# A nanobody against Clostridium shikimate kinase

The binder covers a largely helical surface of Clostridium shikimate kinase, where exposed aromatic and aliphatic side chains lie among charged residues and several loops. It is a 116-residue nanobody that reaches this surface with all three CDR loops and part of its framework. Every structure and binding effect described here is computed, not measured.

Target sequence: MFNNVILIGMPGSGKSTIGRLLSSKLSYGFYDTDKAIELNENMTIEEMFELKGEIYFREKERMLINDLLKMNKYVISTGGGMPIYFDNLKRLKKTGITVFINSSLEVLIKRSPNLNNRPLLKDYAEKNMRSLYYERINIYNQCDIIVQDNGYNADYIAEAITKKLFKY

Starting nanobody: EVQLVESGGGLVQAGGSLRLFCAASGFTLRFSVVAWLRQAPGKRREWVALIGPSGRAEYADSVKDRFTISRDNAKNTVSLQMNSLKPEDTAIYFCARYDDYLGTLWGQGTQVTVSS

Co-folded model of the target and the binder:
């Protein structure tokens, strides 16, 4: 029996899409931490970085975990950096079962934000994503459940998570 | 305010050395991938080197073994040591930081000119 399911992974791993599907399969609510912060602050995260700074946003991520501790029967999609900063992963593990959606680098690169005005920077974007993935993988691997995504569709991944949750 | 500021550019003779600095304000570089790129007149911008949070570095083939990227988290800076400079290294050098939400944040650039 799990209070919540916490989805963790790199940007581009499909946490929100998979999370909505998973919440339907479990008859759980769905909660997106990035959207919740944007709603609470009445601004986008991009605007928040520009007007308030990155540290302000990271503090909002940290503070939000207090609210997550009071929730039950939710699938919670987190931002890519949320488990990385402070002691956040440790605290997220207290809110429910953490699930790392481990999308391969090939998948992440294919899904990367496109610098459309700068298509010649594709090699640079790939190198950035690879470096960031290697830096974060040691923390992400501490999640309770790890699901591999080598290019599967979101429903397949949501079903795989459901099966691992029932065995947990 | 969130910004990157490059410094250390200038004029240097071929075979010489120069050290560029990239200083961040309004955020920490500790968790960031930071890169140096360069753009020569009439050419496209190309990457030169990058360094991840752990200090793991990668280099373009054209600068490998001549350039060294390093980070100083205490000073919130990344630097590029450029040795054995060649006239073809003449360019505006930009530092860049990749972020999950903002994509790439660019500095204003610093000119490096290598004379024969």
């Amino acid at each position: 029996m799990f209070n919540n399911v916490i989805l963790i992974g790199m940007p581009g791993s499909g946490k929100s899409t998979i999370g909505r599907l998973l919440s339907s399969k479990l008859s759980y609510g769905f909660y997106d931490t990035d959207k919740a912060i944007e709603l609470n602050e009445n601004m986008t995260i991009e605007e928040m970085f520009e007007l308030k700074g990155e540290i302000y946003f990271r503090e909002k991520e940290r503070m939000l975990i207090n609210d997550l501790l009071k929730m039950n029967k939710y699938v919670i999609s987190t931002g890519g950096g949320m488990p990385i900063y402070f002691d956040n992963l440790k605290r997220l593990k207290k809110t429910g079962i953490t699930v790392f959606i481990n999308s391969s680098l090939e998948v992440l690169i294919k899904r990367s934000p496109n610098l459309n005005n700068r298509p010649l920077l594709k090699d640079y974007a790939e190198k950035n994503m690879r470096s960031l993935y290697y830096e974060r993988i040691n923390i992400y691997n501490q999640c309770d459940i790890i699901v591999q995504d080598n290019g599967y569709n979101a429903d397949y991944i949501a079903e795989a998570i459901t099966k691992k949750l029932f065995k947990y | 305010e969130v910004q990157l500021v490059e410094s250390g550019g200038g004029l240097v003779q071929a075979g010489g050395s120069l050290r560029l600095f990239c200083a961040a304000s309004g955020f920490t570089l500790r968790f960031s991938v930071v890169a140096w790129l360069r753009q020569a007149p009439g050419k496209r911008r190309e990457w030169v080197a990058l360094i991840g949070p752990s200090g793991r570095a990668e280099y373009a083939d054209s600068v490998k073994d001549r350039f060294t990227i390093s980070r100083d988290n205490a000073k919130n800076t990344v630097s590029l040591q450029m040795n054995s400079l060649k006239p073809e290294d003449t360019a505006i050098y930009f530092c860049a930081r990749y972020d999950d939400y903002l994509g790439t944040l660019w500095g204003q650039g610093t000119q490096v000119t290598v004379s024969s």

Residues are numbered sequentially along each chain, not by an antibody scheme. Each trial makes one mutation in the working design, the best one so far, and is compared with it.

## CDR1 and the far side of CDR3

Trial 1. Carrying tyrosine in place of Phe31, the binder is predicted to attach more firmly. The phenylalanine rests against target Tyr85. Tyrosine keeps that contact, adds packing on Ile84 and hydrogen-bonds to the backbone of Phe86. The likely benefit is a ring that still fits this target loop and now has a hydroxyl to anchor it. Tyr31 enters the working design.

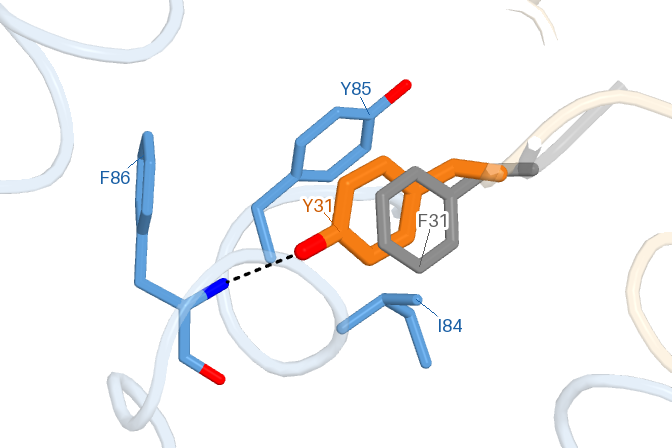
Tyrosine in place of Phe31 beside target Ile84, Tyr85 and Phe86, with the old side chain gray, the new one orange and the target blue. Each close-up shows one of several predicted models, with close polar atoms joined by dashes; some don't hold up in repeat predictions, and the text doesn't count them.

Trial 2. In a word, the prediction for glutamine in place of Gly103 is better. Both residues only graze target Asn114, so direct contact does not explain the gain. Elsewhere, binder Gly26 gains a backbone hydrogen bond to target Ile55, while binder Leu102 leaves Glu46 and Phe49. Replacing a flexible glycine may change how CDR3 settles. Gln103 is kept.

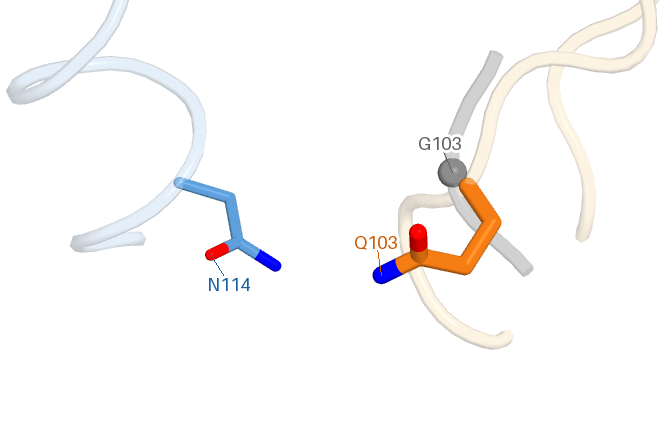
Glutamine in place of Gly103, near target Asn114.

Trial 3. What threonine in place of Gly26 does to predicted binding is weaken it greatly. Glycine makes backbone hydrogen bonds with target Glu54 and Ile55, whereas threonine merely brushes Gly53 and Glu54. The binder's Glu1 also loses its hold on target Glu50, Lys52 and Gly53. A branched side chain probably prevents this close approach of the backbones, and Gly26 stays.

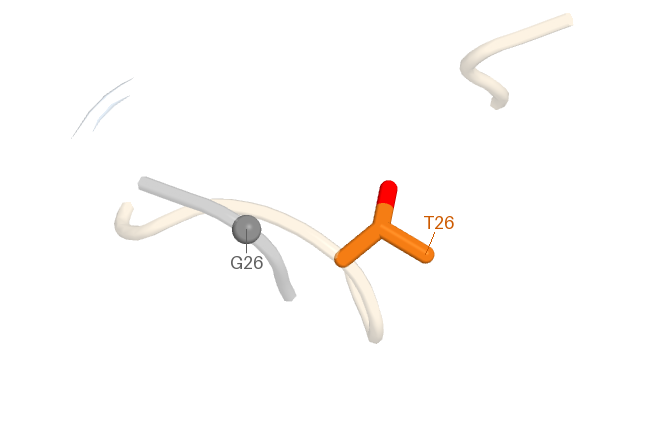
Threonine in place of Gly26, with no target residue near enough to draw.

Trial 4. Taken on its own, valine in place of Thr104 appears to favor binding strongly in the model. Threonine packs against target Tyr124, while valine only skims that ring and Arg118. However, binder Trp47 and Tyr98 now pack on Tyr124, and binder Tyr101 gains a backbone hydrogen bond to target Asn114. Exchanging a hydroxyl for a methyl may help the surrounding nonpolar residues close around Tyr124. Val104 is carried forward.

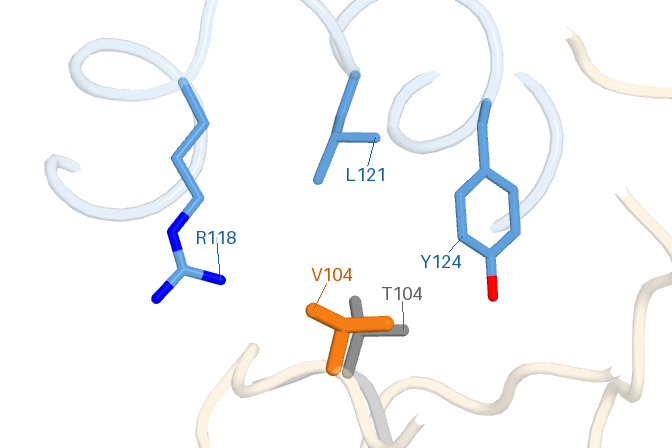
Valine in place of Thr104, with target Arg118, Leu121 and Tyr124.

Trial 5. With tyrosine in place of Phe27, predicted affinity sinks far below that of the working design. Either ring lies against target Glu54, and the hydroxyl finds no partner on the target. Binder Trp47 loses Tyr124, and the backbone bonds to target Ile55 and Asn114 disappear. The hydroxyl may disturb how CDR1 sits, though the local contacts hardly account for so large a loss. Phe27 remains.

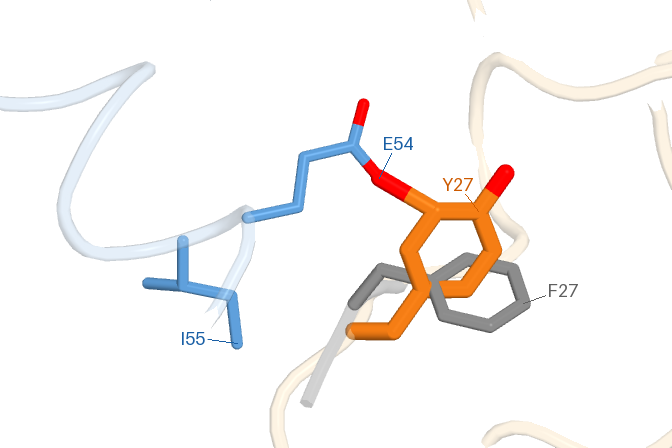
Tyrosine in place of Phe27, beside target Glu54 and Ile55.

## The tip of CDR3

Trial 6. The predicted outcome of arginine in place of Gln103 is essentially no change. Glutamine sits at the fringe of target Asn114 and Arg118, while arginine packs against Glu46 and forms a salt bridge with it. An exposed ion pair may return little more than it costs to pull both charges from water. The working design keeps Gln103.

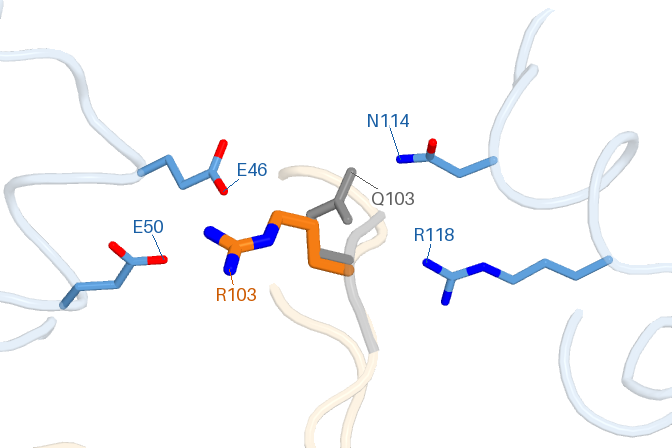
Arginine in place of Gln103, with target Glu46, Glu50, Asn114 and Arg118.

Trial 7. Carrying methionine in place of Leu102, the binder is expected to attach about as firmly as before. Both hydrophobic side chains pack on target Pro11 and Met129. Methionine adds a backbone hydrogen bond to Asn114, with no evident benefit, so Leu102 stays.

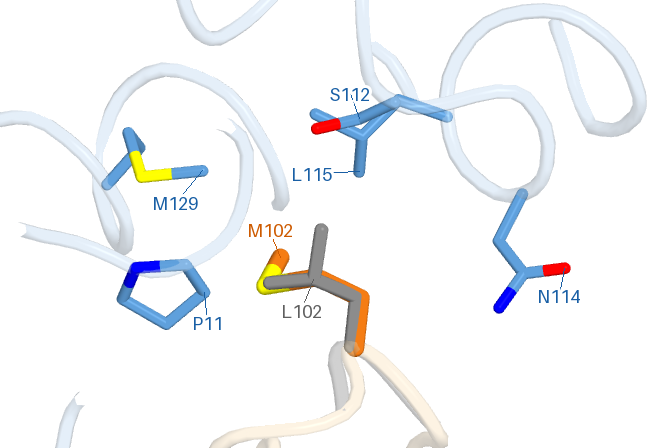
Methionine in place of Leu102, near target Pro11, Asn114 and Met129.

## The edges of the interface and the base of CDR3

Trial 8. The prediction for proline in place of Gly26 is far worse. The backbone bonds to target Glu54 and Ile55 vanish, and proline makes no lasting contact. The loss spreads along CDR1: Phe27 leaves target Glu54, and Tyr31 loses Ile84 and its bond to Phe86. Proline lacks an amide hydrogen and restricts the backbone. Together with the threonine result, this suggests the site needs glycine's small size or conformational freedom, and Gly26 is retained.

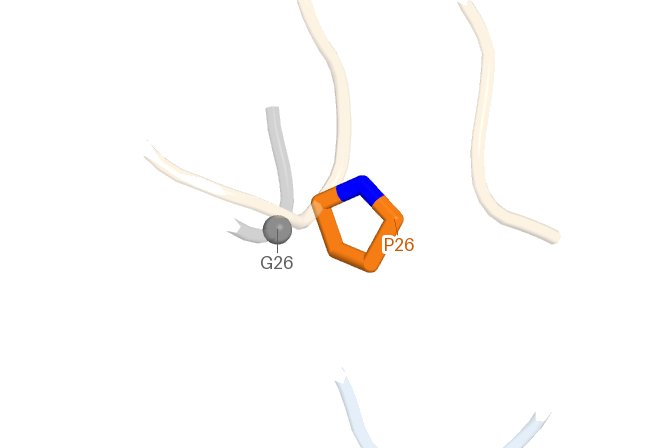
Proline in place of Gly26, with no target residue close enough to show.

Trial 9. Methionine in place of Tyr98 leaves predicted binding much as it is. Tyrosine packs on target Leu115, Tyr124, Ala125 and Asn128, and methionine keeps only the last two. Binder Val104 moves onto Tyr124, perhaps compensating, although Trp106 leaves it. The backbone bonds to target Ile55 and Asn114 also go, so their loss alone is unlikely to explain the result at position 27. Tyr98 stays.

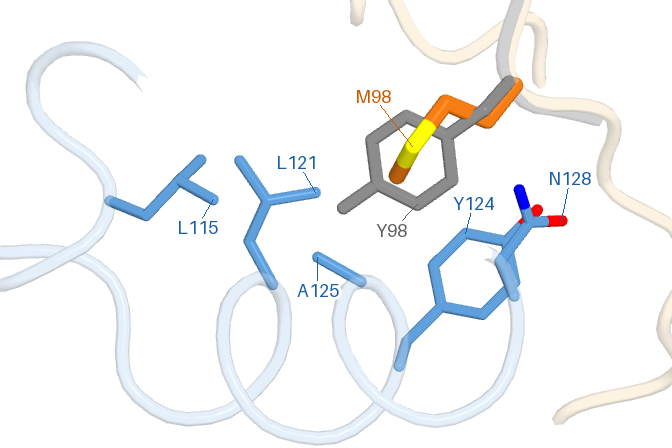
Methionine in place of Tyr98, near target Leu115, Tyr124, Ala125 and Asn128.

Trial 10. Taken on its own, valine in place of Tyr31 appears to disfavor binding in the model. Valine still packs on target Ile84 and Tyr85 but cannot hydrogen-bond to the Phe86 backbone. Phenylalanine and valine both lack that bond and both fall short of tyrosine, which points to the hydroxyl as the useful feature. Tyr31 is kept.

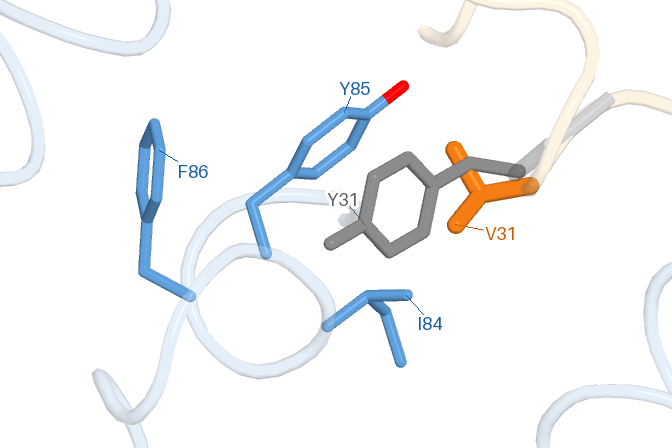
Valine in place of Tyr31, beside target Ile84, Tyr85 and Phe86.

Trial 11. With lysine in place of Arg56, in CDR2, computed affinity stays about level. Arginine has only glancing contact with target Tyr134 and Glu135, and lysine only with Glu135. Conserving the charge at such a peripheral position plausibly changes little, even though binder Gly26 loses its bond to Ile55. Arg56 remains.

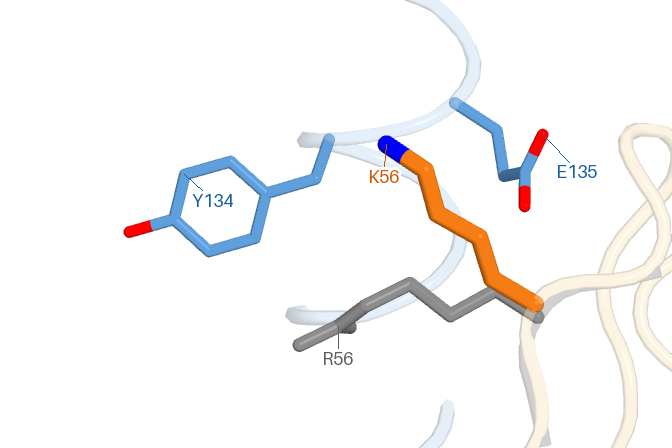
Lysine in place of Arg56, near target Tyr134 and Glu135.

## CDR3 between target Pro11 and Tyr124

Trial 12. Asparagine in place of Leu102 brings no real change in predicted engagement of the target. The smaller, polar residue gives up leucine's packing on target Pro11 and Met129 and lies against Asn114. That hydrophobic contact seems dispensable, but the exchange offers no gain and is not adopted.

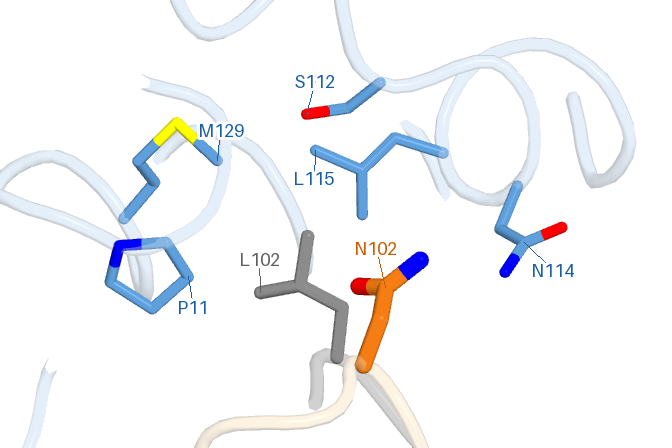
Asparagine in place of Leu102, near target Pro11, Asn114 and Met129.

Trial 13. Carrying glycine in place of Leu102, the binder is again predicted to hold about equally well. Leucine's packing is gone, and glycine only grazes target Asn114, to which binder Tyr101 loses its backbone bond. Binder Asp100 gains a hydrogen bond to the backbone of target Gly81 and escapes the like charge of Glu54. These shifts may balance out, or the side chain at 102 may simply matter little. Leu102 stays.

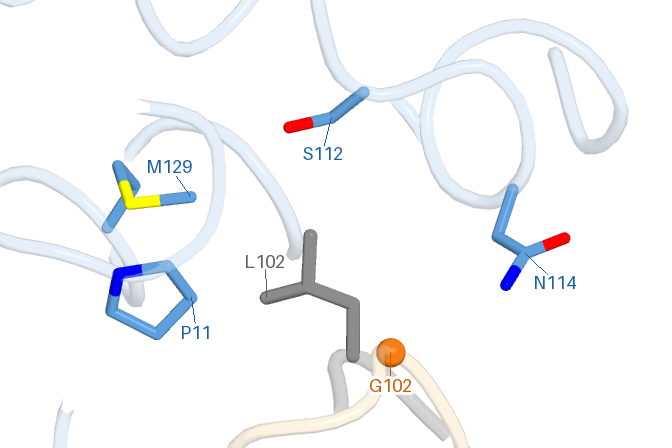
Glycine in place of Leu102, with target Pro11, Ser112, Asn114 and Met129.

Trial 14. In a word, the forecast for glutamate in place of Tyr98 is neutral. The ring's packing gives way to hydrogen bonds with target Asn114 and Asn128 and a backbone bond to Tyr124. Binder Val104 packs on Tyr124, and Leu102 shifts from target Pro11 and Met129 to Pro113 and Asn114. Polar contacts seem able to stand in for the ring, but Tyr98 is retained.

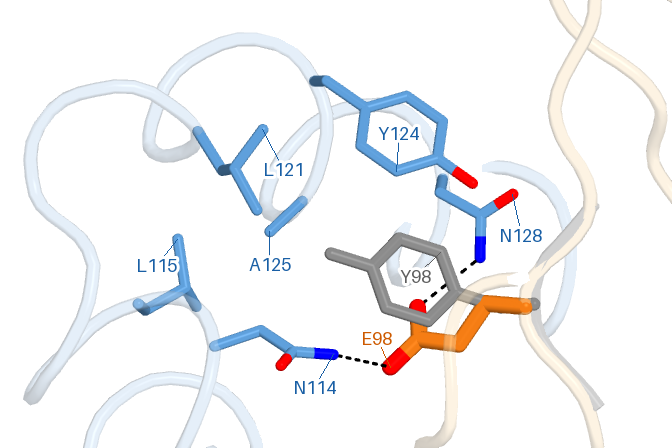
Glutamate in place of Tyr98, near target Asn114, Tyr124 and Asn128.

Trial 15. Arginine in place of Tyr98 also leaves expected binding as it is. It loses the ring's contacts with target Leu115 and Tyr124, hydrogen-bonds to the Ala125 backbone and packs on Asn128. Binder Val104 once more settles on Tyr124. Since either charge and methionine are all tolerated, the loop probably adjusts around this position. Tyr98 stays.

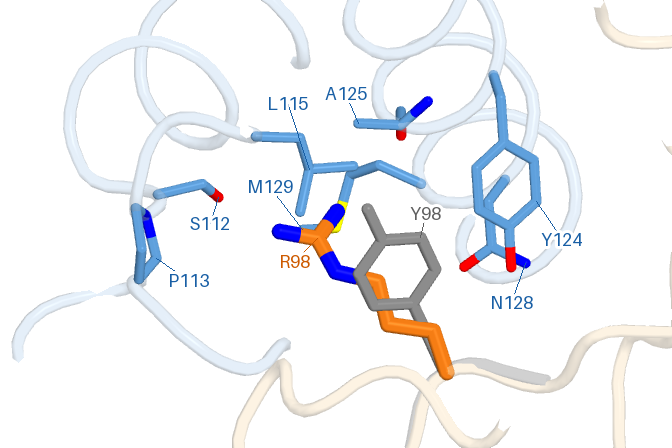
Arginine in place of Tyr98, near target Tyr124, Ala125 and Asn128.

Trial 16. Taken on its own, valine in place of Ala96 is predicted to disfavor binding. Both residues pack on target Tyr124, but with valine, binder Trp106 loses that ring, Leu102 loses Met129, and Tyr101 loses its bond to Asn114. The extra bulk probably crowds a snug site at the base of CDR3. Ala96 is kept.

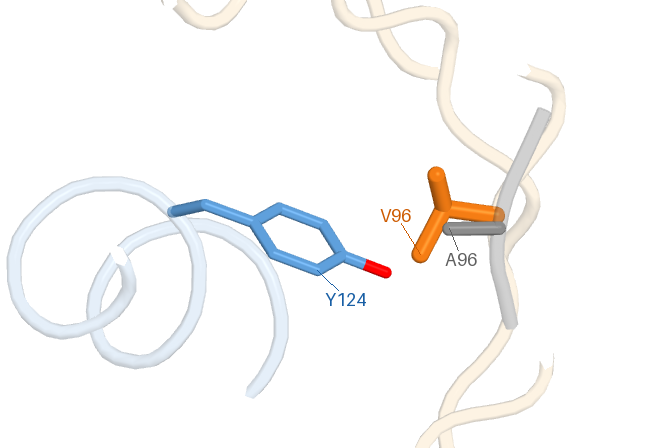
Valine in place of Ala96, against target Tyr124.

## What this surface wants

The best design is the one reached in trial 4, with Tyr31, Gln103 and Val104. It is predicted to bind far better than the starting nanobody, and its interface is modelled with confidence.

Final nanobody: EVQLVESGGGLVQAGGSLRLFCAASGFTLRYSVVAWLRQAPGKRREWVALIGPSGRAEYADSVKDRFTISRDNAKNTVSLQMNSLKPEDTAIYFCARYDDYLQVLWGQGTQVTVSS

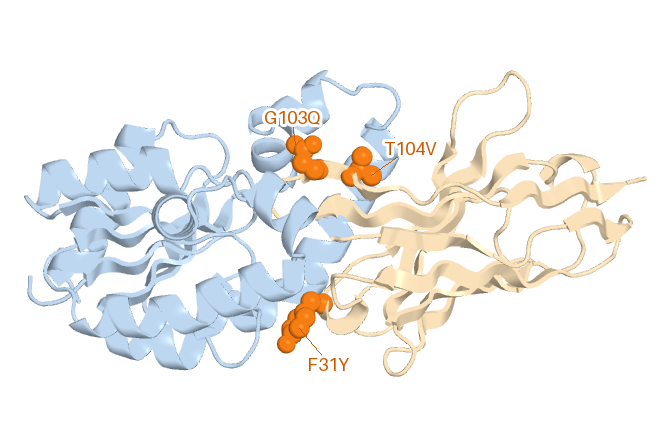
The final complex, with the target pale blue, the binder pale orange and the side chains that differ from the start as orange spheres.

The predictions favor a nonpolar cradle for target Tyr124, built from binder Ala35, Leu37, Trp47, Ala96, Tyr98 and Trp106, with valine nearby at 104. In CDR1 they favor glycine at 26 for backbone pairing with target Glu54 and Ile55, phenylalanine at 27, and tyrosine at 31 to reach the Phe86 backbone. At 103, glutamine does better than glycine, and arginine does about as well as glutamine.

Other modelled contacts are untested by mutation. Binder Tyr101 packs on target Ile45, Phe49 and Phe57 and hydrogen-bonds to Asp34, while binder Ser54 hydrogen-bonds to Glu135. Salt bridges join binder Arg97 to target Glu54, binder Asp100 to Arg58 and Arg136, and binder Glu58 to Arg130.

Positions 98 and 102 accept varied side chains, and 56 accepts lysine, all without predicted gain. The predictions argue against threonine or proline at 26, adding a hydroxyl at 27, removing the one at 31, and enlarging Ala96 to valine.